# Mutations at a nanobody interface with an Aeromonas transcriptional regulator

The starting design is a 122-residue nanobody that sits against a largely helical surface of its target, a Cro/CI family transcriptional regulator from Aeromonas, using all three CDR loops and part of its framework.

Target sequence: MKKNDAIQFFGGSNALARALGAAKSTVSEWPEVIPEKFAARIHFVSGEKLDFCLEDYRPEQHETQQAA

Starting design: QVQLVESGGGSVQPGGSLRLSCVVSGYISGVKDTGWFRQVPGKGLEWVSGIYTGDGDTYYADSVKGRFTISQDNAKNTVYLQMNSLKPEDTAMYYCAAAVLQRRSRGLRLYWGKGTQVTVSS

Numbering is sequential along each chain and follows no antibody scheme. Residues belong to the binder unless assigned to the target.

D33, F37, W47, Y59, A97 and L110 gather around target F44. In CDR2, D55 and D57 form salt bridges with target K37, while framework D62 pairs with target R18. In CDR3, R106 pairs with target E55, and L108 rests against target A40, H43 and F52.

All structures, and each mutation's effect on binding, are computed rather than measured.

## Trial 1: G35I, D55E, Y59A and L101M

G35I and L101M replace residues that graze target F44 and L54, respectively. D55E lengthens a partner of target K37, and Y59A removes a ring lying against target R41, F44 and V45. The variant is predicted to be strongly affinity-lowering, and the starting design remains the running best. It cannot be placed reliably on the target, so its contacts are unknown, and this trial singles out no one mutation.

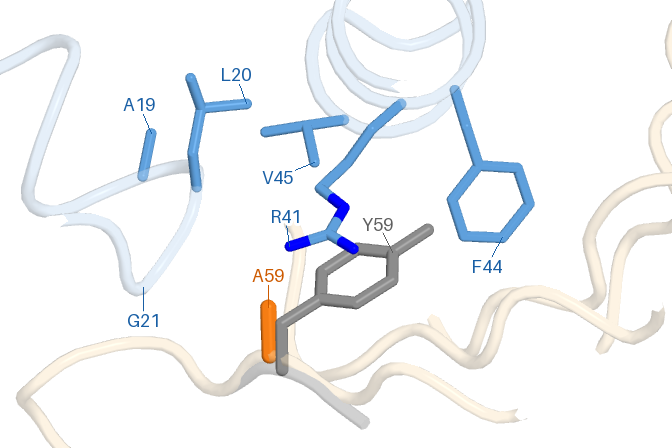
Y59A laid onto the starting pose, with the old side chain in gray, the new one in orange and target residues, including R41, F44 and V45, in blue. Here and below, any dashes link polar atoms that lie close in one sampled model; the text goes by what most predictions agree on, which may be fewer bonds.

## Trial 2: K32Y

K32Y replaces a CDR1 lysine that has no lasting contact with the target. In the model, it renders the binder stickier toward the target, and it is carried forward. Y32 hydrogen-bonds to target E36 and leans on target A40, while L101 and R106 gain packing against target L54, and D57 against target K37. Tyrosine probably suits this spot because it offers a rigid ring to the alanine and a hydroxyl to the glutamate.

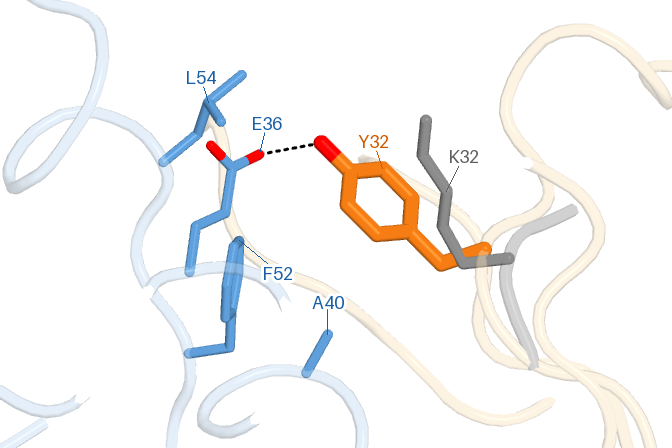
K32Y with target E36, A40, F52 and L54.

## Trial 3: Y59I, A99K, G107Y and R109S

Y59I replaces the ring resting on target R41 and V45. A99K, G107Y and R109S alter CDR3 residues that only brush the target, at its H43 and F44, F52 and C53, and H43 and E48, respectively. After these mutations, the binder is expected to show a large loss in affinity relative to the running best, and none is kept. No dependable pose emerges, so contacts cannot explain the loss.

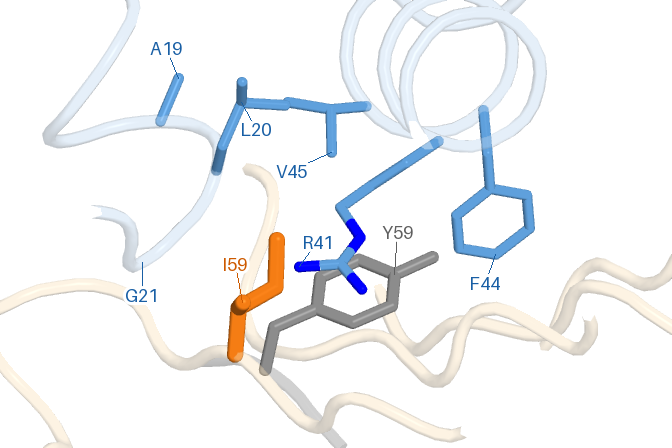
Y59I laid onto the earlier design's pose, with target R41, F44 and V45.

## Trial 4: A99S

A99S adds a hydroxyl to a side chain in faint contact with target H43 and F44. The computed verdict is neutral for binding, and the running best stands. Serine touches the same residues just as lightly, which suggests that either small side chain fits.

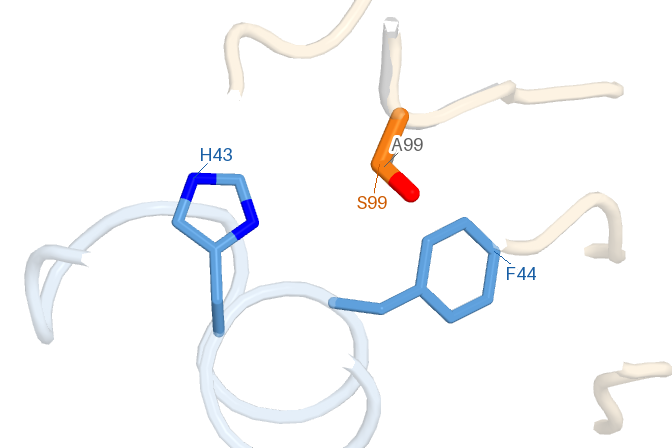
A99S with target H43 and F44.

## Trial 5: Y59F

Y59F removes the hydroxyl from the tyrosine lying against target R41 and V45. The variant is predicted to be affinity-preserving and is not adopted. F59 holds both contacts and also reaches target F44, so the ring appears to matter more than the hydroxyl.

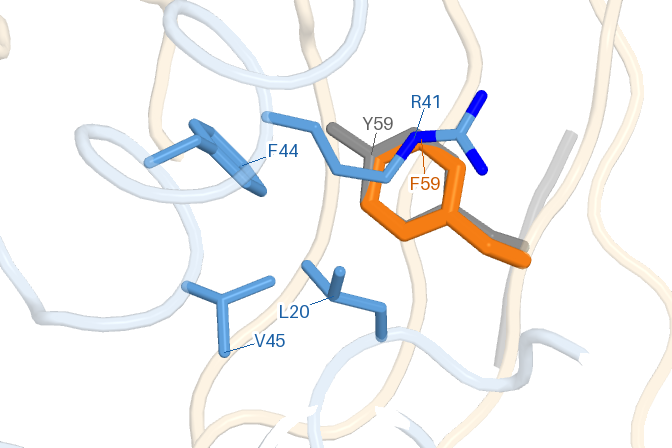
Y59F with target R41, F44 and V45.

## Trial 6: L108I

L108I alters the leucine that nestles against target A40, H43 and F52 and makes a backbone hydrogen bond to that histidine. The modelled binder becomes less sticky toward the target, so leucine stays. I108 has the same contacts, which leaves the loss unexplained. Branching closer to the backbone may fit this site less comfortably.

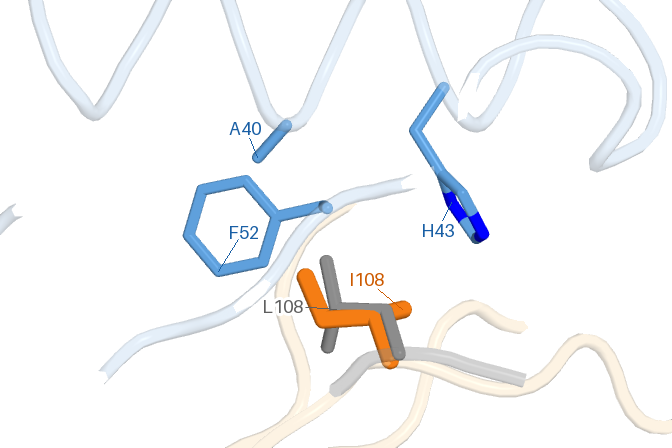
L108I with target A40, H43 and F52.

## Trial 7: D33Y, Y59A, R106L and L108H

D33Y changes a neighbor of target F44, Y59A removes the ring on target R41 and V45, and L108H replaces the leucine against target A40, H43 and F52. R106L removes an arginine that pairs with target E55, touches target L54 and E60, and hydrogen-bonds to the target backbone at L54 and R58. The set is computed to be strongly destabilizing for binding and is discarded.

The binder shifts on the target. L106 has no stable contact, A59 retains only target R41, and Y33 lies against target R41 and F44. H108 gives up packing on target A40 and H43 while reaching target C53 and L54. Disruption of the CDR3 anchor is a plausible cause, though no mutation is isolated.

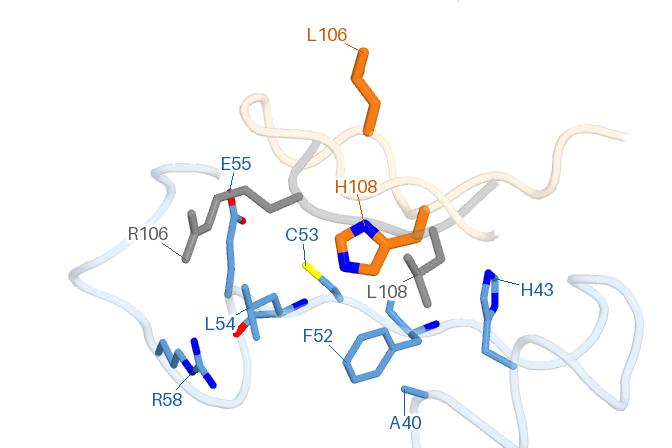
L108H and R106L with target A40, H43, F52, L54, E55 and R58.

## Trial 8: D33I

D33I replaces the CDR1 aspartate that sits against target F44. The computed verdict is stabilizing for binding, and D33I joins K32Y in the running best. I33 covers target A40 as well as F44. Y52 and L108 gain hydrogen bonds to the target backbone, although F37 and D57 each lose some packing. A hydrocarbon side chain likely suits this nonpolar patch because it avoids the cost of stripping water from a charge.

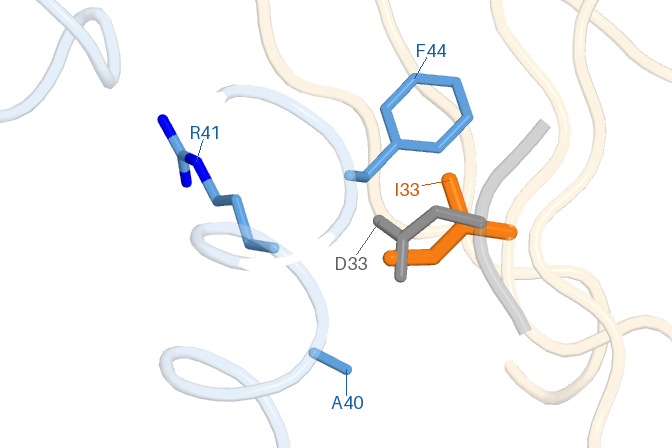
D33I with target A40, R41 and F44.

## Trial 9: G50S

G50S adds a side chain at a CDR2 position with no persistent target contact. The variant is predicted to be affinity-lowering and is set aside. S50 reaches target F44, but Y32 loses its hold on target E36 and A40. The small new contact may not repay that loss.

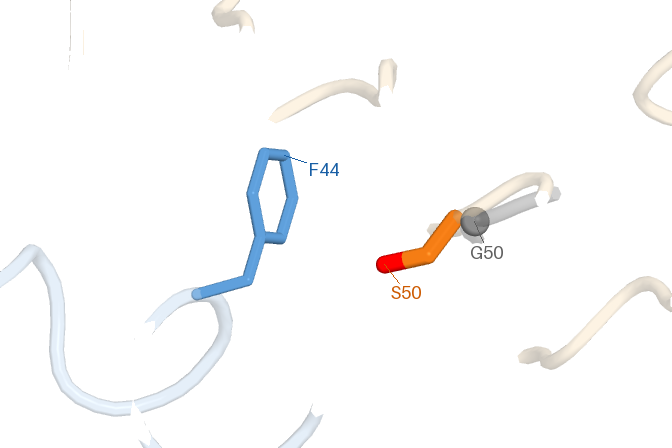
G50S with target F44.

## Trial 10: G50S, G54A, A99S and G107R

G50S and G54A replace CDR2 glycines that do not steadily engage the target. A99S alters a light contact with target H43 and F44, and G107R one with target F52 and C53. After these mutations, the binder is expected to gain affinity over the running best, and all four are carried forward.

R107 forms a salt bridge with target D51 and lies along target C53. S50 meets target F44, A54 stays free and S99 remains marginal. Y32 trades its bond to target E36 for packing on target F52. The new charge pair is the likeliest source of the gain, given how G50S and A99S fare alone, but G107R is not tested separately.

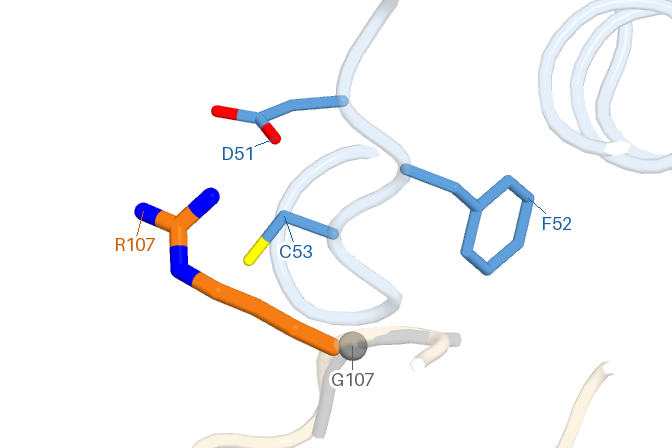
G107R with target D51, F52 and C53.

## Trial 11: S50Y

S50Y enlarges the newly installed serine beside target F44. In the model, it makes the binder stickier toward the target, and the variant becomes the running best. Y50 spreads over target R41, F44 and V45 and hydrogen-bonds to the arginine. Hydrogen bonds also appear from Y32, Y59 and S99 to target E36, K37 and H43, respectively, while W47 leaves target F44. The ring probably fills space that glycine and serine leave open.

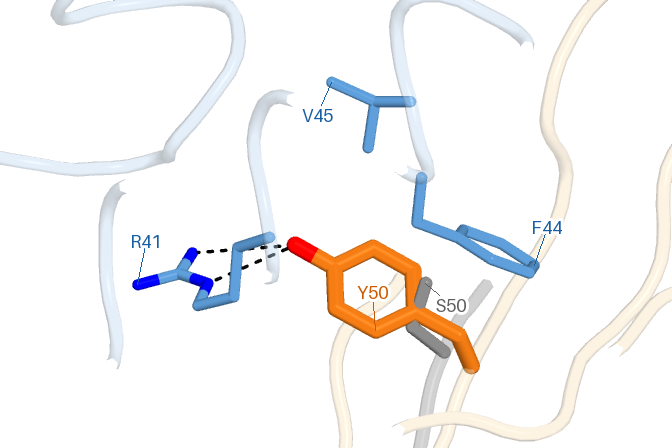
S50Y with target R41, F44 and V45.

## Trial 12: G35I

G35I puts a branched side chain on a CDR1 glycine that just grazes target F44. It is computed to be strongly destabilizing for binding, and glycine is retained. I35 and W47 now press against target F44, but I33 loses target R41, and both W47 and Y50 lose target V45. The added bulk seems to crowd a well-filled core and displace its neighbors.

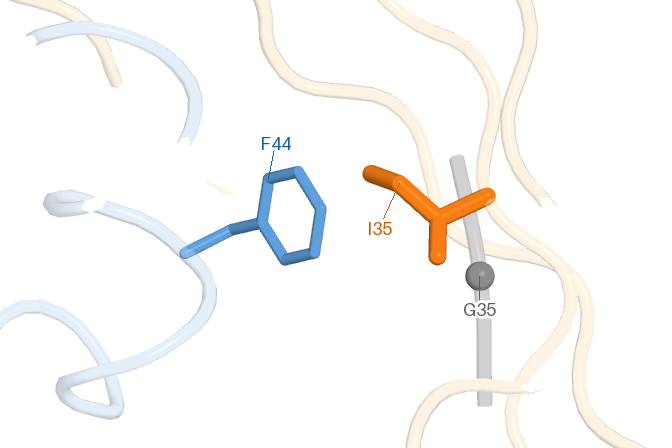
G35I with target F44.

## Trial 13: L110W

L110W enlarges a CDR3 leucine that lies across target F44, G47 and E48 and makes a backbone hydrogen bond to the glutamate. The variant is predicted to be affinity-lowering and is dropped. W110 keeps these contacts and F37 gains one with target V45, so the contacts do not account for the result. The indole may be too large to fit without strain.

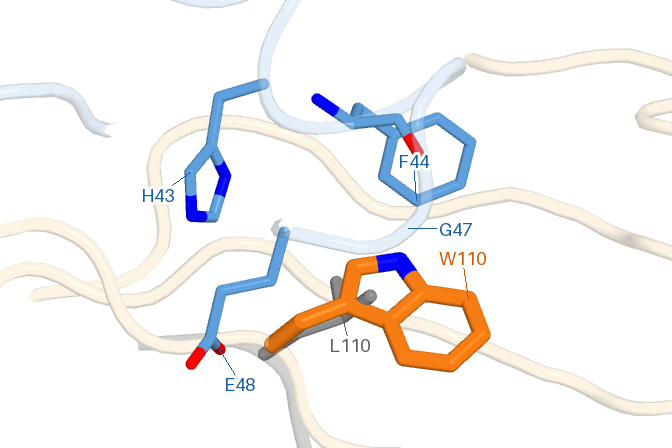
L110W with target F44, G47 and E48.

## Trial 14: Y59W

Y59W replaces a tyrosine that now hydrogen-bonds to target K37 and rests on target R41. The modelled binder is about as sticky toward the target as before, and tyrosine stays. W59 lies against both residues without the hydrogen bond, and D57 gains packing on target K37. As with phenylalanine, another flat aromatic face appears to be an adequate substitute.

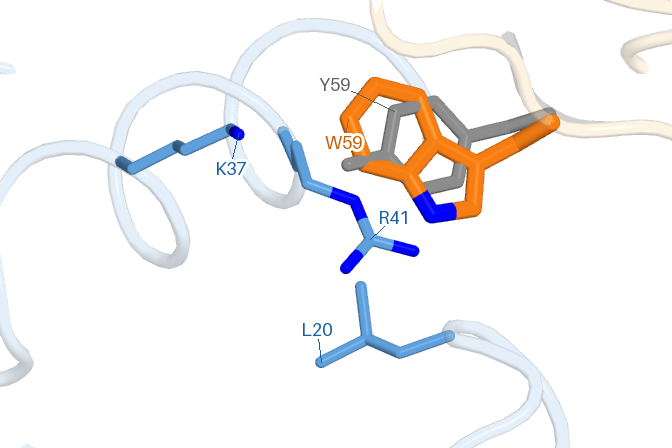
Y59W with target L20, K37 and R41.

## Trial 15: Y52I

Y52I removes a CDR2 ring that lies along target K37. After this mutation, the binder is expected to lose affinity relative to the running best, which is unchanged. I52 touches target R41 instead, D57 loses its salt bridge to target K37, and Y32 lets go of target E36 and F52. The tyrosine may help hold the target lysine in place for charge pairing.

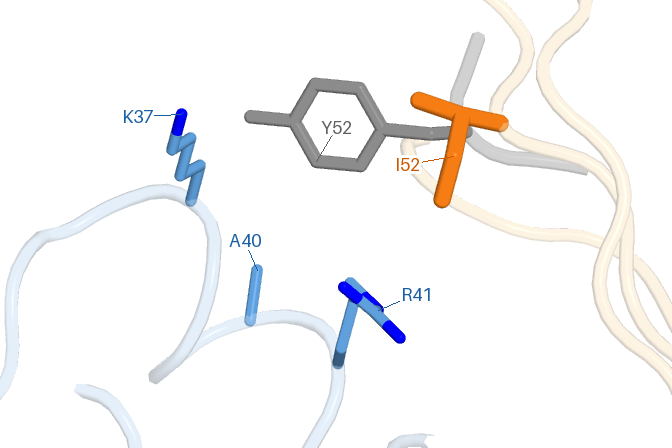
Y52I with target K37, A40 and R41.

## Trial 16: L110A

L110A shortens the leucine spanning target F44, G47 and E48. The computed verdict is strongly destabilizing for binding, so leucine is kept. A110 retains the backbone hydrogen bond and still meets target F44 and E48, but no longer target G47. Y59 and S99 also lose their hydrogen bonds to the target. Alanine likely buries too little surface, and together with L110W this points to a site sized for leucine.

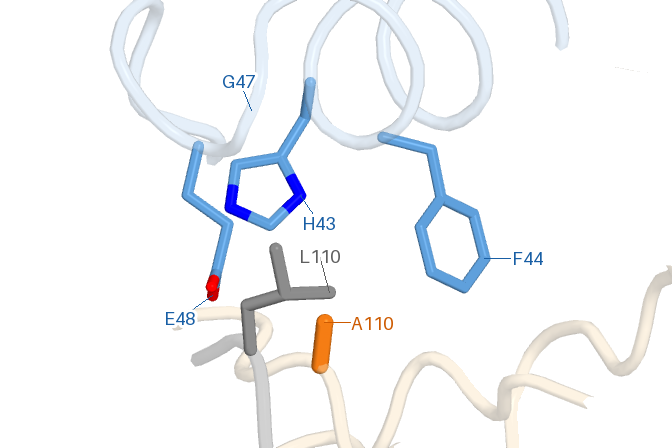
L110A with target F44, G47 and E48.

## Trial 17: Y59L

Y59L puts an aliphatic side chain in place of the ring that engages target K37 and R41. The variant is predicted to be strongly affinity-lowering and is not kept. L59 leaves both residues for target L20, and Y32 loses its bond to target E36, although D57 gains a salt bridge with target R41. Since phenylalanine and tryptophan are tolerated, the position probably needs an aromatic face against target R41, which hydrophobicity alone cannot replace.

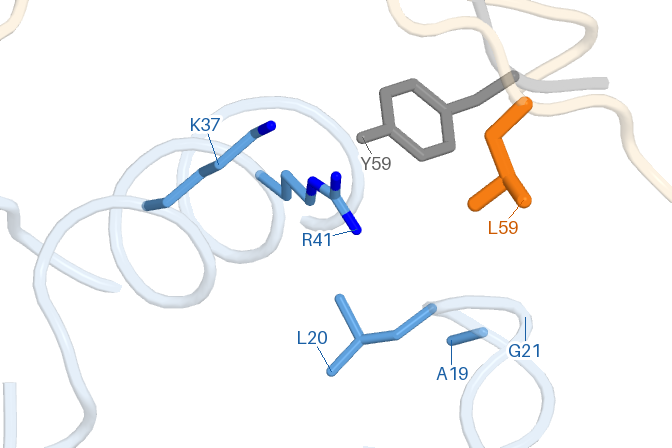
Y59L with target L20, K37 and R41.

## The design with K32Y, D33I, G50Y, G54A, A99S and G107R

The overall best design comes from trial 11. Its interface is modelled with confidence, and its predicted binding is far better than that of the starting design.

Final design: QVQLVESGGGSVQPGGSLRLSCVVSGYISGVYITGWFRQVPGKGLEWVSYIYTADGDTYYADSVKGRFTISQDNAKNTVYLQMNSLKPEDTAMYYCAASVLQRRSRRLRLYWGKGTQVTVSS

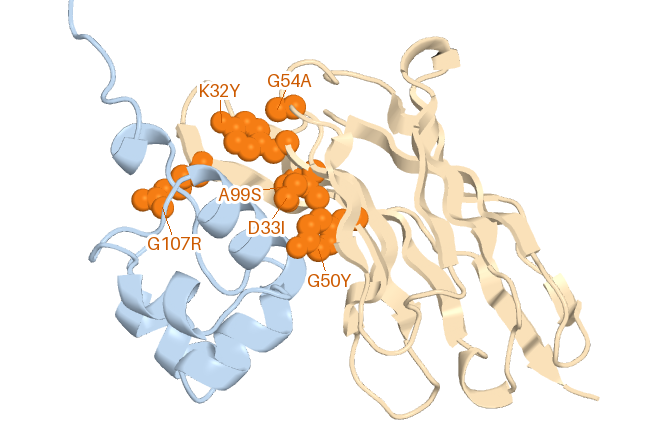
The whole final complex, with the target in pale blue, the binder in pale orange and the side chains that differ from the start as orange spheres.

The predictions favor a closely fitted, mostly nonpolar core over target A40, R41, F44 and V45. Isoleucine at binder position 33 and tyrosine at 50 each improve that core as single mutations, alongside the existing F37, W47 and A97. Around it, the models prefer aromatic rings: tyrosine at 32 to reach target E36, tyrosine at 52 along target K37, and tyrosine, phenylalanine or tryptophan at 59 against target R41.

In CDR3, the predictions favor leucine at both 108 and 110, where side-chain packing accompanies backbone hydrogen bonds. Complementary charges line the rim: D55 and D57 face target K37, D62 faces target R18, and R106 and R107 face target E55 and D51. None of these charge pairs is tested by a single mutation, so their individual value is less certain.

The models favor keeping glycine at 35 and accept alanine or serine at 99. They argue against bulk at 35, aliphatic replacements for the rings at 52 and 59, serine alone at 50, isoleucine at 108, and a much larger or smaller side chain at 110. An added contact with target F44 appears to help only when the surrounding interface stays largely intact.